# Tuning an antibody Fv against an anaerobic benzoate catabolism regulator

The target is an anaerobic benzoate catabolism transcriptional regulator from Bacillota, possibly one domain of it.

Target sequence: MQNDKVGSIIRKARLAHNMTQKQLADKMDISDKAISKWECGAGKPDICLILELSNVLGIDVRELLKVYEKS

Starting Fv, numbered sequentially along each chain: VH: EVQLLESGGGLVQPGGSLRLSCAASGFISSFPYMNWVRQAPGKGLEWVSSIFIPTGSTYYADSVKGRFTISRDNSKNTLYLQMNSLRAEDTAVYYCAGENRSLSMDVWGQGTTVTVSS VL: DIQMTQSPSSLSASVGDRVTITCRSSQRVFFFLNWYQQKPGKAPKLLIFVADTLQSGVPSRFRGSGSETDFTLTISGLQPEDSATYYCQQSISYPLTFGGGTKVEIK

Here is the predicted structure of the unmutated complex.
Amino acid sequence: MQNDKVGSIIRKARLAHNMTQKQLADKMDISDKAISKWECGAGKPDICLILELSNVLGIDVRELLKVYEKS
Amino acid sequence: EVQLLESGGGLVQPGGSLRLSCAASGFISSFPYMNWVRQAPGKGLEWVSSIFIPTGSTYYADSVKGRFTISRDNSKNTLYLQMNSLRAEDTAVYYCAGENRSLSMDVWGQGTTVTVSS
Amino acid sequence: DIQMTQSPSSLSASVGDRVTITCRSSQRVFFFLNWYQQKPGKAPKLLIFVADTLQSGVPSRFRGSGSETDFTLTISGLQPEDSATYYCQQSISYPLTFGGGTKVEIK
């Protein structure tokens, strides 16, 4: 599933920056429950949040945008 | 402000190889993406290849996969395109372009011309 | 792959005219649509990114609009220096793809 793949990418990048889910959520001014949902594939970030995630975590934006692809 | 300058173009026979260089006047690492885009004579723009600078992940148009390799050398602040097994349809002006996180190519070199002809 | 269909392929207009160029994607690209200007013998220059945002230094007579699959570039009050070929480009997914271009000529 694209959500599962993207969630794994988010989690790996967050851990590589030595951040907790709460620390990432605080940097983005959102709930850590949102981060948790994305990382486990239970939801997908809005488009605007994808750009911010890419900026904060150094992730290729296009890899995150795959959550919007049909699979 | 970063400026980009391509070099290494020329005339080559089909089946030959060339390596294009794109020298940056500023920090090439300031772009999250670097791209090669080509334009055949009298034709439109065609994306060739990208590299995502933070990870080094590379991407290619189907028309060049297996023949072209994008790479960079941080110590020389230079982007490369190794072109092997060249064909007549690879004849074009080749541009390097820096791409920002809004996914737009906002800095372009002036291009280098590759001509593949017998 | 996402095909970008640009229309018209060429047009001729007078100074002061309003010019509209359209771009349609074969799949949803949301706001990830760029417009470039290219003059003969020169490299492309970014005009508009994320569908509607002007690049720094671009005159306000240029306007981008649209979303999803249908996009327009409008030049209000065409100037002689706007004689160029214009390209749209989707940036949402690899392979990155450009429209076929629209050549704008001054009468």

All structures and binding outcomes here are computational estimates, and none has been measured.

## The VL contacts and CDR-H2

Trial 1 makes the replacements VL Phe32Val/Leu96Asp, and its predicted binding falls far below that of the reference, the best design so far. In the reference, VL Phe32 in CDR-L1 covers target Ile47, Leu51 and Leu65, while VL Leu96 in CDR-L3 rests against target Arg62. The variant cannot be placed reliably. Valine may be too short for that hydrophobic patch, and aspartate may be costly to bury, even near an arginine.

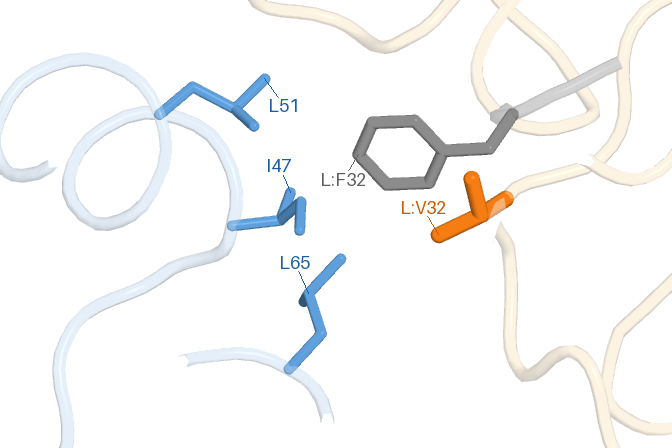
VL Phe32Val beside target Ile47, Leu51 and Leu65, with the old side chain gray, the new one orange and target residues blue. Here and below, any dashes link polar atoms that lie close in one sampled model; only those that persist from model to model count as bonds in the text.

In trial 2, VH Pro54Lys/VL Ser91Tyr severely compromises predicted affinity. VH Pro54 only grazes target Gly58, but the backbone of VL Ser91 hydrogen-bonds to target Arg62. No dependable pose emerges. Tyrosine could crowd the arginine, or losing proline could reshape CDR-H2.

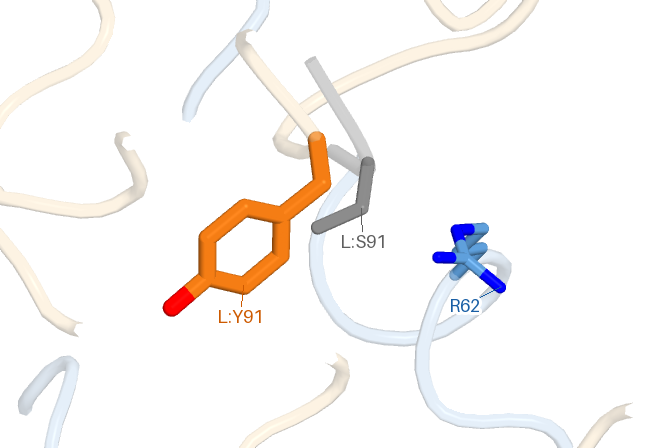
VL Ser91Tyr beside target Arg62.

Trial 3, VH Phe52Tyr/VL Phe32Asn, is classed as strongly affinity-reducing in the prediction. VH Phe52 lies along the target loop of Gly58, Ile59 and Asp60. Both replacements bring polar groups to sites held by nonpolar rings, which may explain why the modelled binding mode becomes uncertain.

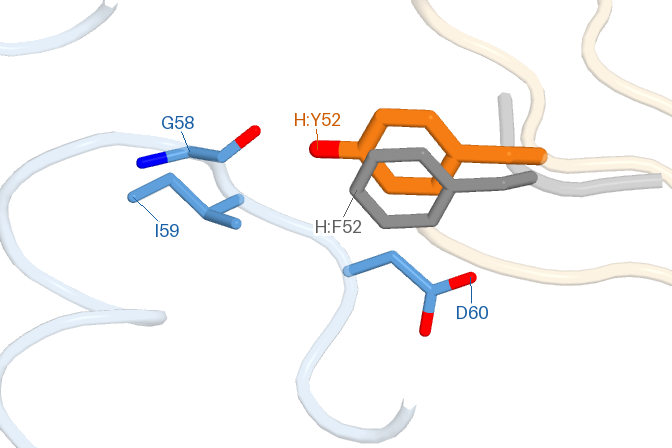
VH Phe52Tyr with target Gly58, Ile59 and Asp60, the variant laid onto the earlier design's pose.

## CDR-H3 and the surface around target Ser54

Against the reference, trial 4's VH Arg101Asn/VL Phe30Asp loses on predicted affinity. VH Arg101 in CDR-H3 hydrogen-bonds to the side chain and backbone of target Ser54 and touches Asn55; asparagine engages only Asn55. VL Asp30 keeps phenylalanine's contact with target Ile47, but loses Tyr68 and sits near Glu69, where repulsion is likely. VL Ile92 also slips off target Leu65.

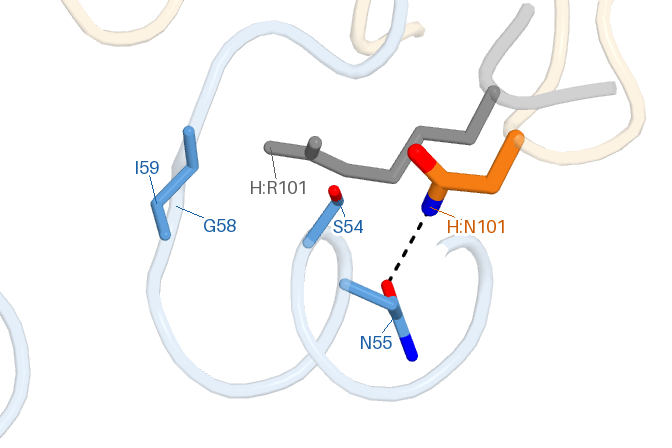
VH Arg101Asn with target Ser54, Asn55, Gly58 and Ile59.

Trial 5, VH Arg101Tyr/VL Tyr94Glu, outperforms the reference in predicted binding and takes its place. VH Tyr101 gives up arginine's hydrogen bonds and lays its ring across target Ser54, Asn55 and Val61. VL Glu94 turns a hydrogen bond with target Arg62 into a salt bridge, though it also approaches the negative Glu63. VH Tyr33 gains contact with target Arg62 and VH Leu103 with Leu51, while VL Phe30 leaves Tyr68. Broader packing and charge pairing could both contribute.

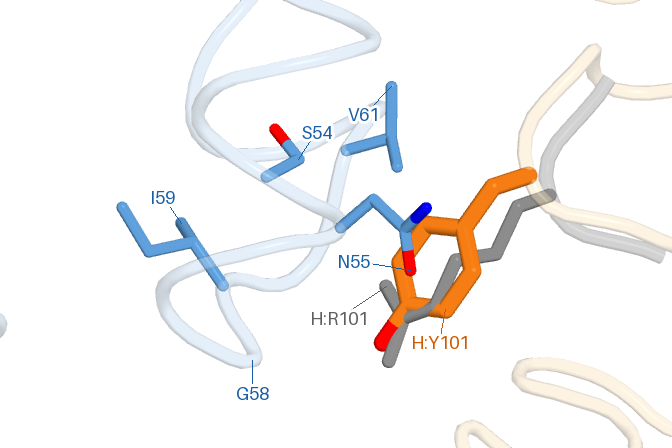
VH Arg101Tyr with target Ser54, Asn55, Gly58, Ile59 and Val61.

## The VL loops and VH position 101

In trial 6, VL Phe32Pro/Ile92Leu weakens predicted affinity. Proline makes no lasting target contact. VL Leu92 reaches target Leu65, which isoleucine only brushed, and VL Phe31 shifts from target Cys48 toward Leu51 and Leu65. However, VH Leu103 loses target Leu51 and Arg62. The neighbors apparently cannot make up for the missing ring.

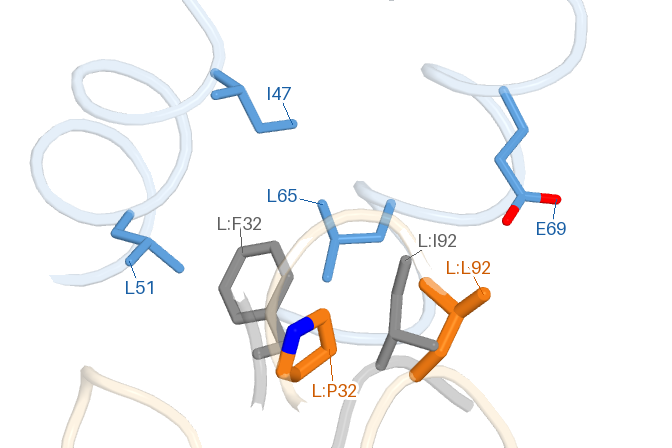
VL Ile92Leu and Phe32Pro with target Ile47, Leu51, Leu65 and Glu69.

The prediction classes trial 7, VH Ser57Thr/VL Leu96Trp, as affinity-reducing. Threonine, like serine, only skims target Asp60. Tryptophan still meets target Arg62, but the backbone hydrogen bond from VL Ser91 disappears, as do the contacts of VH Leu103 with target Leu51 and VL Phe30 with Glu69. The bulky ring may disturb the fit around the arginine.

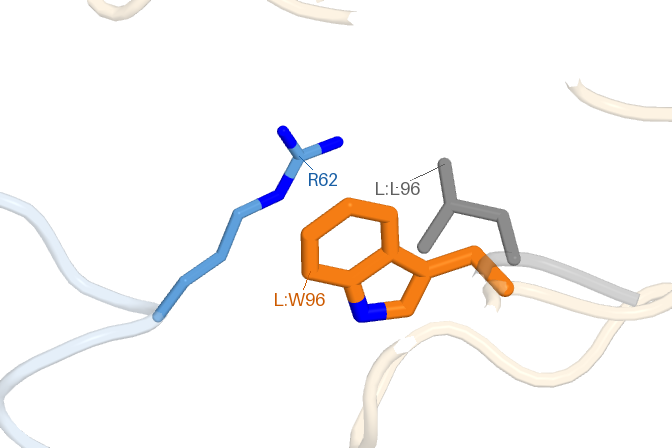
VL Leu96Trp beside target Arg62.

Trial 8, VH Tyr101Ser/VL Glu94Trp, loses to the reference on computed affinity. Serine abandons the surface tyrosine covered and merely grazes target Leu51. Tryptophan touches target Arg62 but cannot form a salt bridge, and VH Tyr59 loses its hydrogen bond to target Glu63. Removing the like charge near Glu63 does not appear to offset these losses.

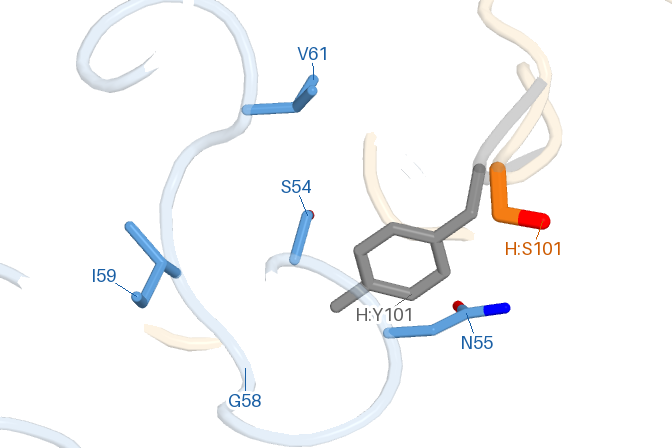
VH Tyr101Ser with target Ser54, Asn55, Gly58, Ile59 and Val61.

Trial 9, VH Tyr101Phe/VL Phe32Ser, is predicted to underperform the reference. VH Phe101 preserves the contacts with target Ser54, Asn55 and Val61, whereas VL Ser32 leaves the hydrophobic patch. Serine is therefore the likelier cause, although the tyrosine hydroxyl is not tested alone.

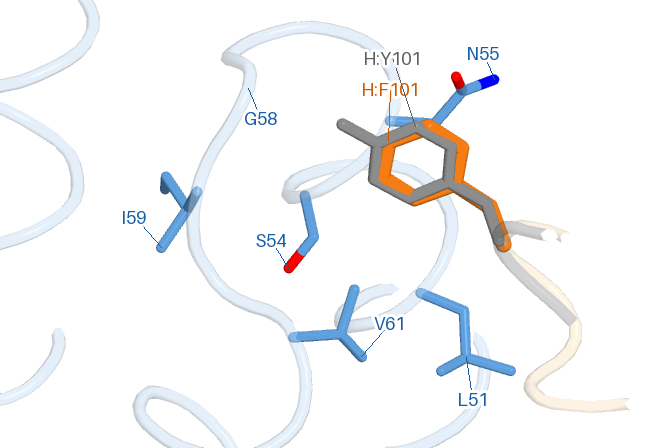
VH Tyr101Phe with target Leu51, Ser54, Asn55, Gly58, Ile59 and Val61.

In trial 10, VL Phe32Tyr/Ser93His compromises expected affinity. VL Tyr32 keeps target Leu65 and hydrogen-bonds to Glu69, but releases Ile47 and Leu51. VL His93 brushes target Lys66, where serine brushed Arg62. Among other shifts, VH Tyr101 gains a hydrogen bond to target Asn55, while VL Phe30 loses Ile47 and VH Tyr59 loses Glu63. The new polar contacts seem a poor trade for hydrophobic coverage.

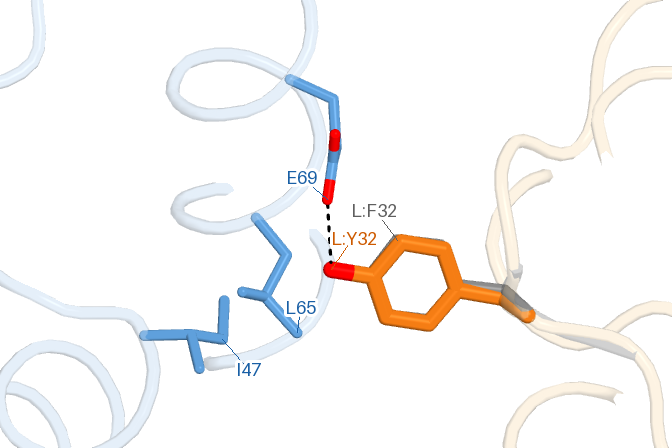
VL Phe32Tyr with target Ile47, Leu65 and Glu69, the old binder laid onto the new pose.

## Around target Asp60, Val61 and Arg62

Trial 11, VH Tyr33Leu/VL Ser91Gly, counts as affinity-reducing in the model. VH Tyr33 in CDR-H1 lies against target Asp60, Val61 and Arg62, hydrogen-bonding to Asp60 and to the backbone of the other two. Leucine has no hydroxyl and scarcely reaches Arg62, and the VL Glu94 salt bridge also goes. VL Gly91 retains the backbone hydrogen bond, which points toward the lost tyrosine as the cause.

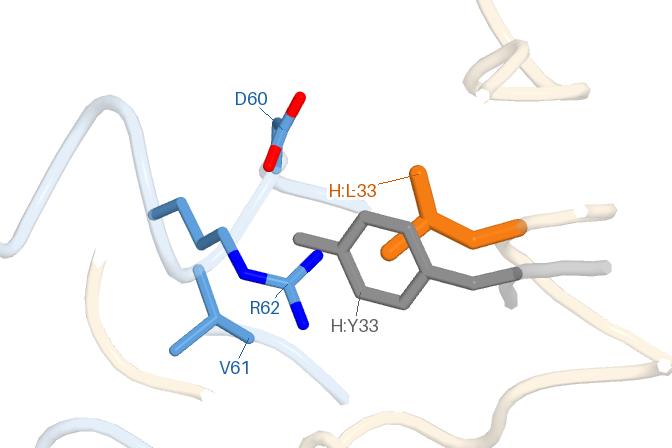
VH Tyr33Leu with target Asp60, Val61 and Arg62.

Against the reference, trial 12's VH Glu99Leu/Tyr101Leu loses heavily on predicted affinity. These CDR-H3 replacements remove the VH Glu99 salt bridge to target Arg62 and the ring over Ser54, Asn55 and Val61. The variant has no trustworthy pose, plausibly because leucine supplies neither the charge nor the flat surface.

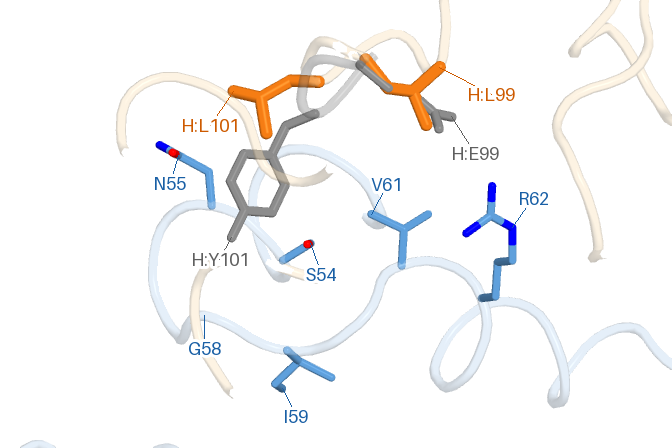
VH Tyr101Leu and Glu99Leu with target Ser54, Asn55, Gly58, Ile59, Val61 and Arg62.

Trial 13, VH Tyr33Asn/Tyr59Leu, trails the reference in predicted binding. VH Asn33 makes only a glancing contact with target Arg62, and VH Leu59 in CDR-H2 loses tyrosine's hydrogen bonds to target Asp60 and Glu63. Asparagine's failure to recover the contacts suggests that VH position 33 needs reach as well as polarity.

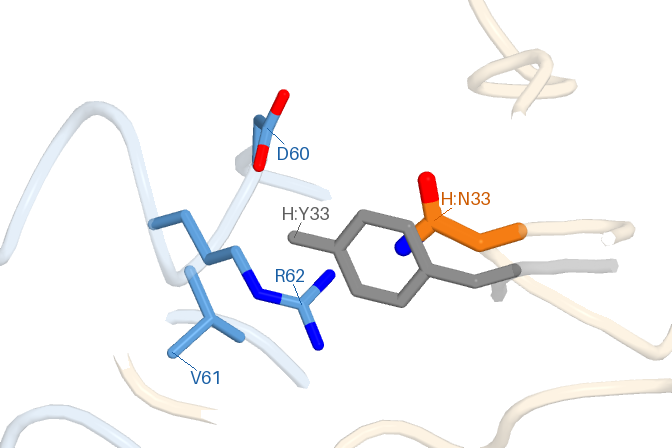
VH Tyr33Asn with target Asp60, Val61 and Arg62.

In trial 14, VH Tyr101Val/VL Leu96Arg sharply lowers predicted affinity. The complex cannot be modelled with confidence. Valine offers less surface than tyrosine, and VL Arg96 would put a positive charge where leucine meets target Arg62, so either could be responsible.

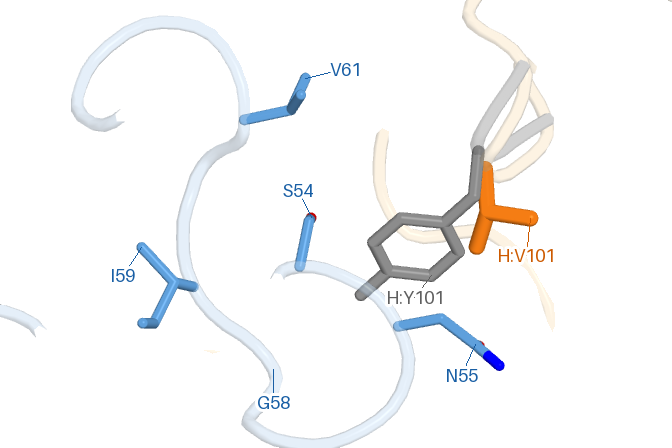
VH Tyr101Val with target Ser54, Asn55, Gly58, Ile59 and Val61.

## CDR-L1 and the VH loops

Trial 15, VH Ile53Leu/VL Phe30Arg, is classed as affinity-enhancing by prediction and becomes the reference. VL Arg30 keeps contact with target Ile47 and forms a salt bridge with Glu69, which phenylalanine simply touched. Arginine suits such a mixed site, with a nonpolar stem and a charged tip. VH Leu103 loses target Leu51. Neither residue at VH position 53 holds a target contact, so the salt bridge is the likelier explanation, though an indirect effect remains possible.

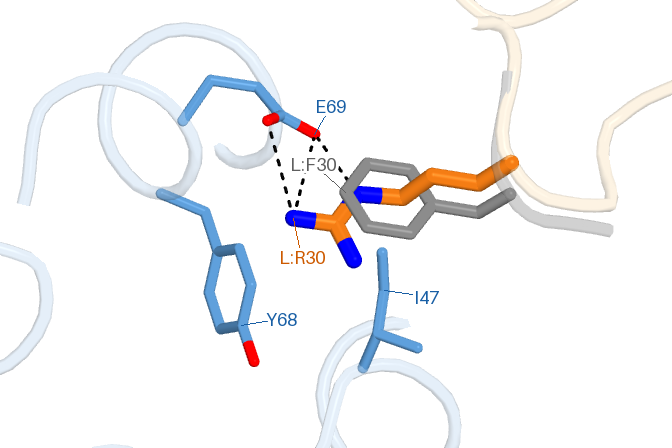
VL Phe30Arg with target Ile47, Tyr68 and Glu69.

Trial 16, VH Tyr33Asn/VL Phe32Leu, loses on modelled affinity against this reference. Asparagine again forfeits tyrosine's hydrogen bonds, and leucine reaches target Leu51 but not Ile47 or Leu65. VH Phe52 loses target Gly58, and the VL Glu94 salt bridge breaks. Hydrophobicity alone seems insufficient to span the patch at VL position 32.

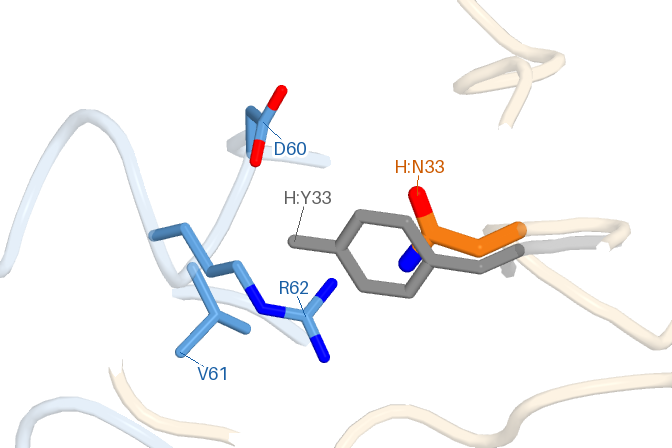
VH Tyr33Asn with target Asp60, Val61 and Arg62.

Trial 17, VH Pro32Gly/VL Ser93Ala, outperforms the reference in predicted binding, and both replacements are kept. VH position 32 makes no lasting contact before or after, and VL Ala93, like serine, only brushes target Arg62. VH Pro54 settles against target Gly58, while VH Tyr59 loses target Glu63 and VL Phe31 loses Cys48. These contacts do not explain the gain; glycine may let CDR-H1 relax.

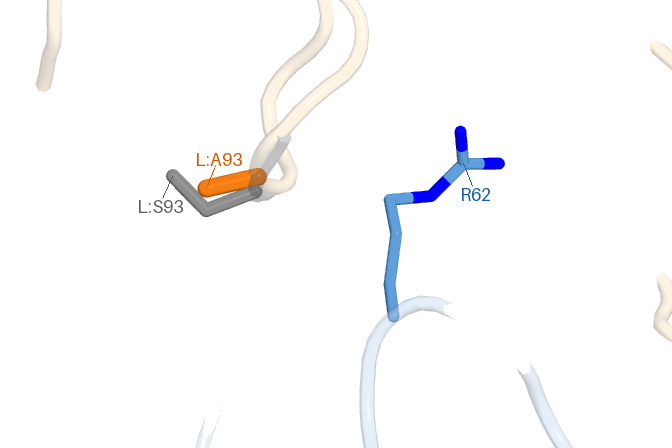
VL Ser93Ala beside target Arg62.

In trial 18, VH Leu53Ile/Tyr101Arg greatly compromises predicted affinity. Both replacements restore starting residues. VH Ile53 stays clear of the target, while VH Arg101 hydrogen-bonds to target Asn55 but gives up Ser54 and Val61. VH Tyr33 also loses its packing against Val61. Contacts return at target Glu63, Leu51 and Cys48, but apparently cannot compensate for the lost ring.

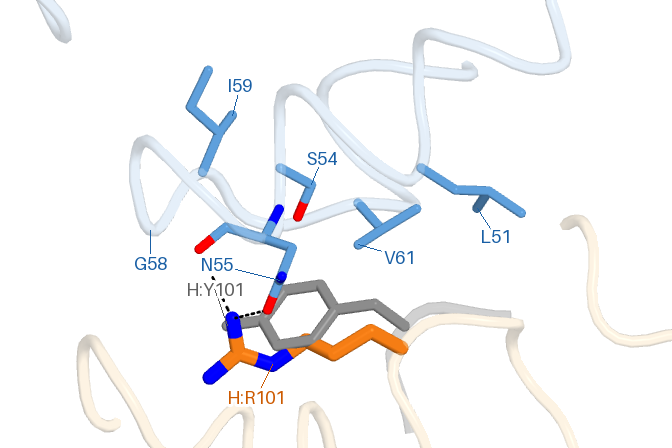
VH Tyr101Arg with target Leu51, Ser54, Asn55, Gly58, Ile59 and Val61.

The best design is that of trial 17, carrying VH Pro32Gly/Ile53Leu/Arg101Tyr and VL Phe30Arg/Ser93Ala/Tyr94Glu. It has a confidently modelled interface and is predicted to bind far better than the starting Fv.

Its sequence is: VH: EVQLLESGGGLVQPGGSLRLSCAASGFISSFGYMNWVRQAPGKGLEWVSSIFLPTGSTYYADSVKGRFTISRDNSKNTLYLQMNSLRAEDTAVYYCAGENYSLSMDVWGQGTTVTVSS VL: DIQMTQSPSSLSASVGDRVTITCRSSQRVRFFLNWYQQKPGKAPKLLIFVADTLQSGVPSRFRGSGSETDFTLTISGLQPEDSATYYCQQSIAEPLTFGGGTKVEIK

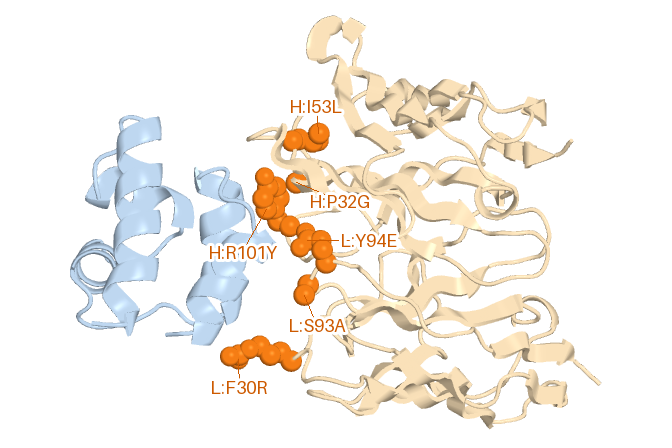
The whole final complex, with the target pale blue, the binder pale orange and side chains that differ from the start as orange spheres.

## What the target wants from a binder

Because every trial pairs two replacements, preferences at single positions are inferences. The predictions favor surrounding target Arg62 with acidic partners at VH Glu99 and VL Glu94, a small residue at VL position 91 whose backbone can hydrogen-bond, and leucines at VL 96 and VH 103. Target Glu69 suits positive partners, supplied by VL Arg30 and the unchanged VL Arg28.

They also favor aromatic coverage: VL Phe32 over target Ile47, Leu51 and Leu65, VH Tyr101 over Ser54, Asn55 and Val61, and VH Phe52 along Gly58 to Asp60. Tyrosines at VH 33 and 59 provide the reach and hydroxyls to engage target Asp60.

The predictions argue against shrinking these rings, adding polarity at VL 32, placing bulk at VL 91 or bulk or charge at VL 96, and setting an acid beside target Glu69. Here, an added hydrogen bond does not appear to repay lost aromatic coverage.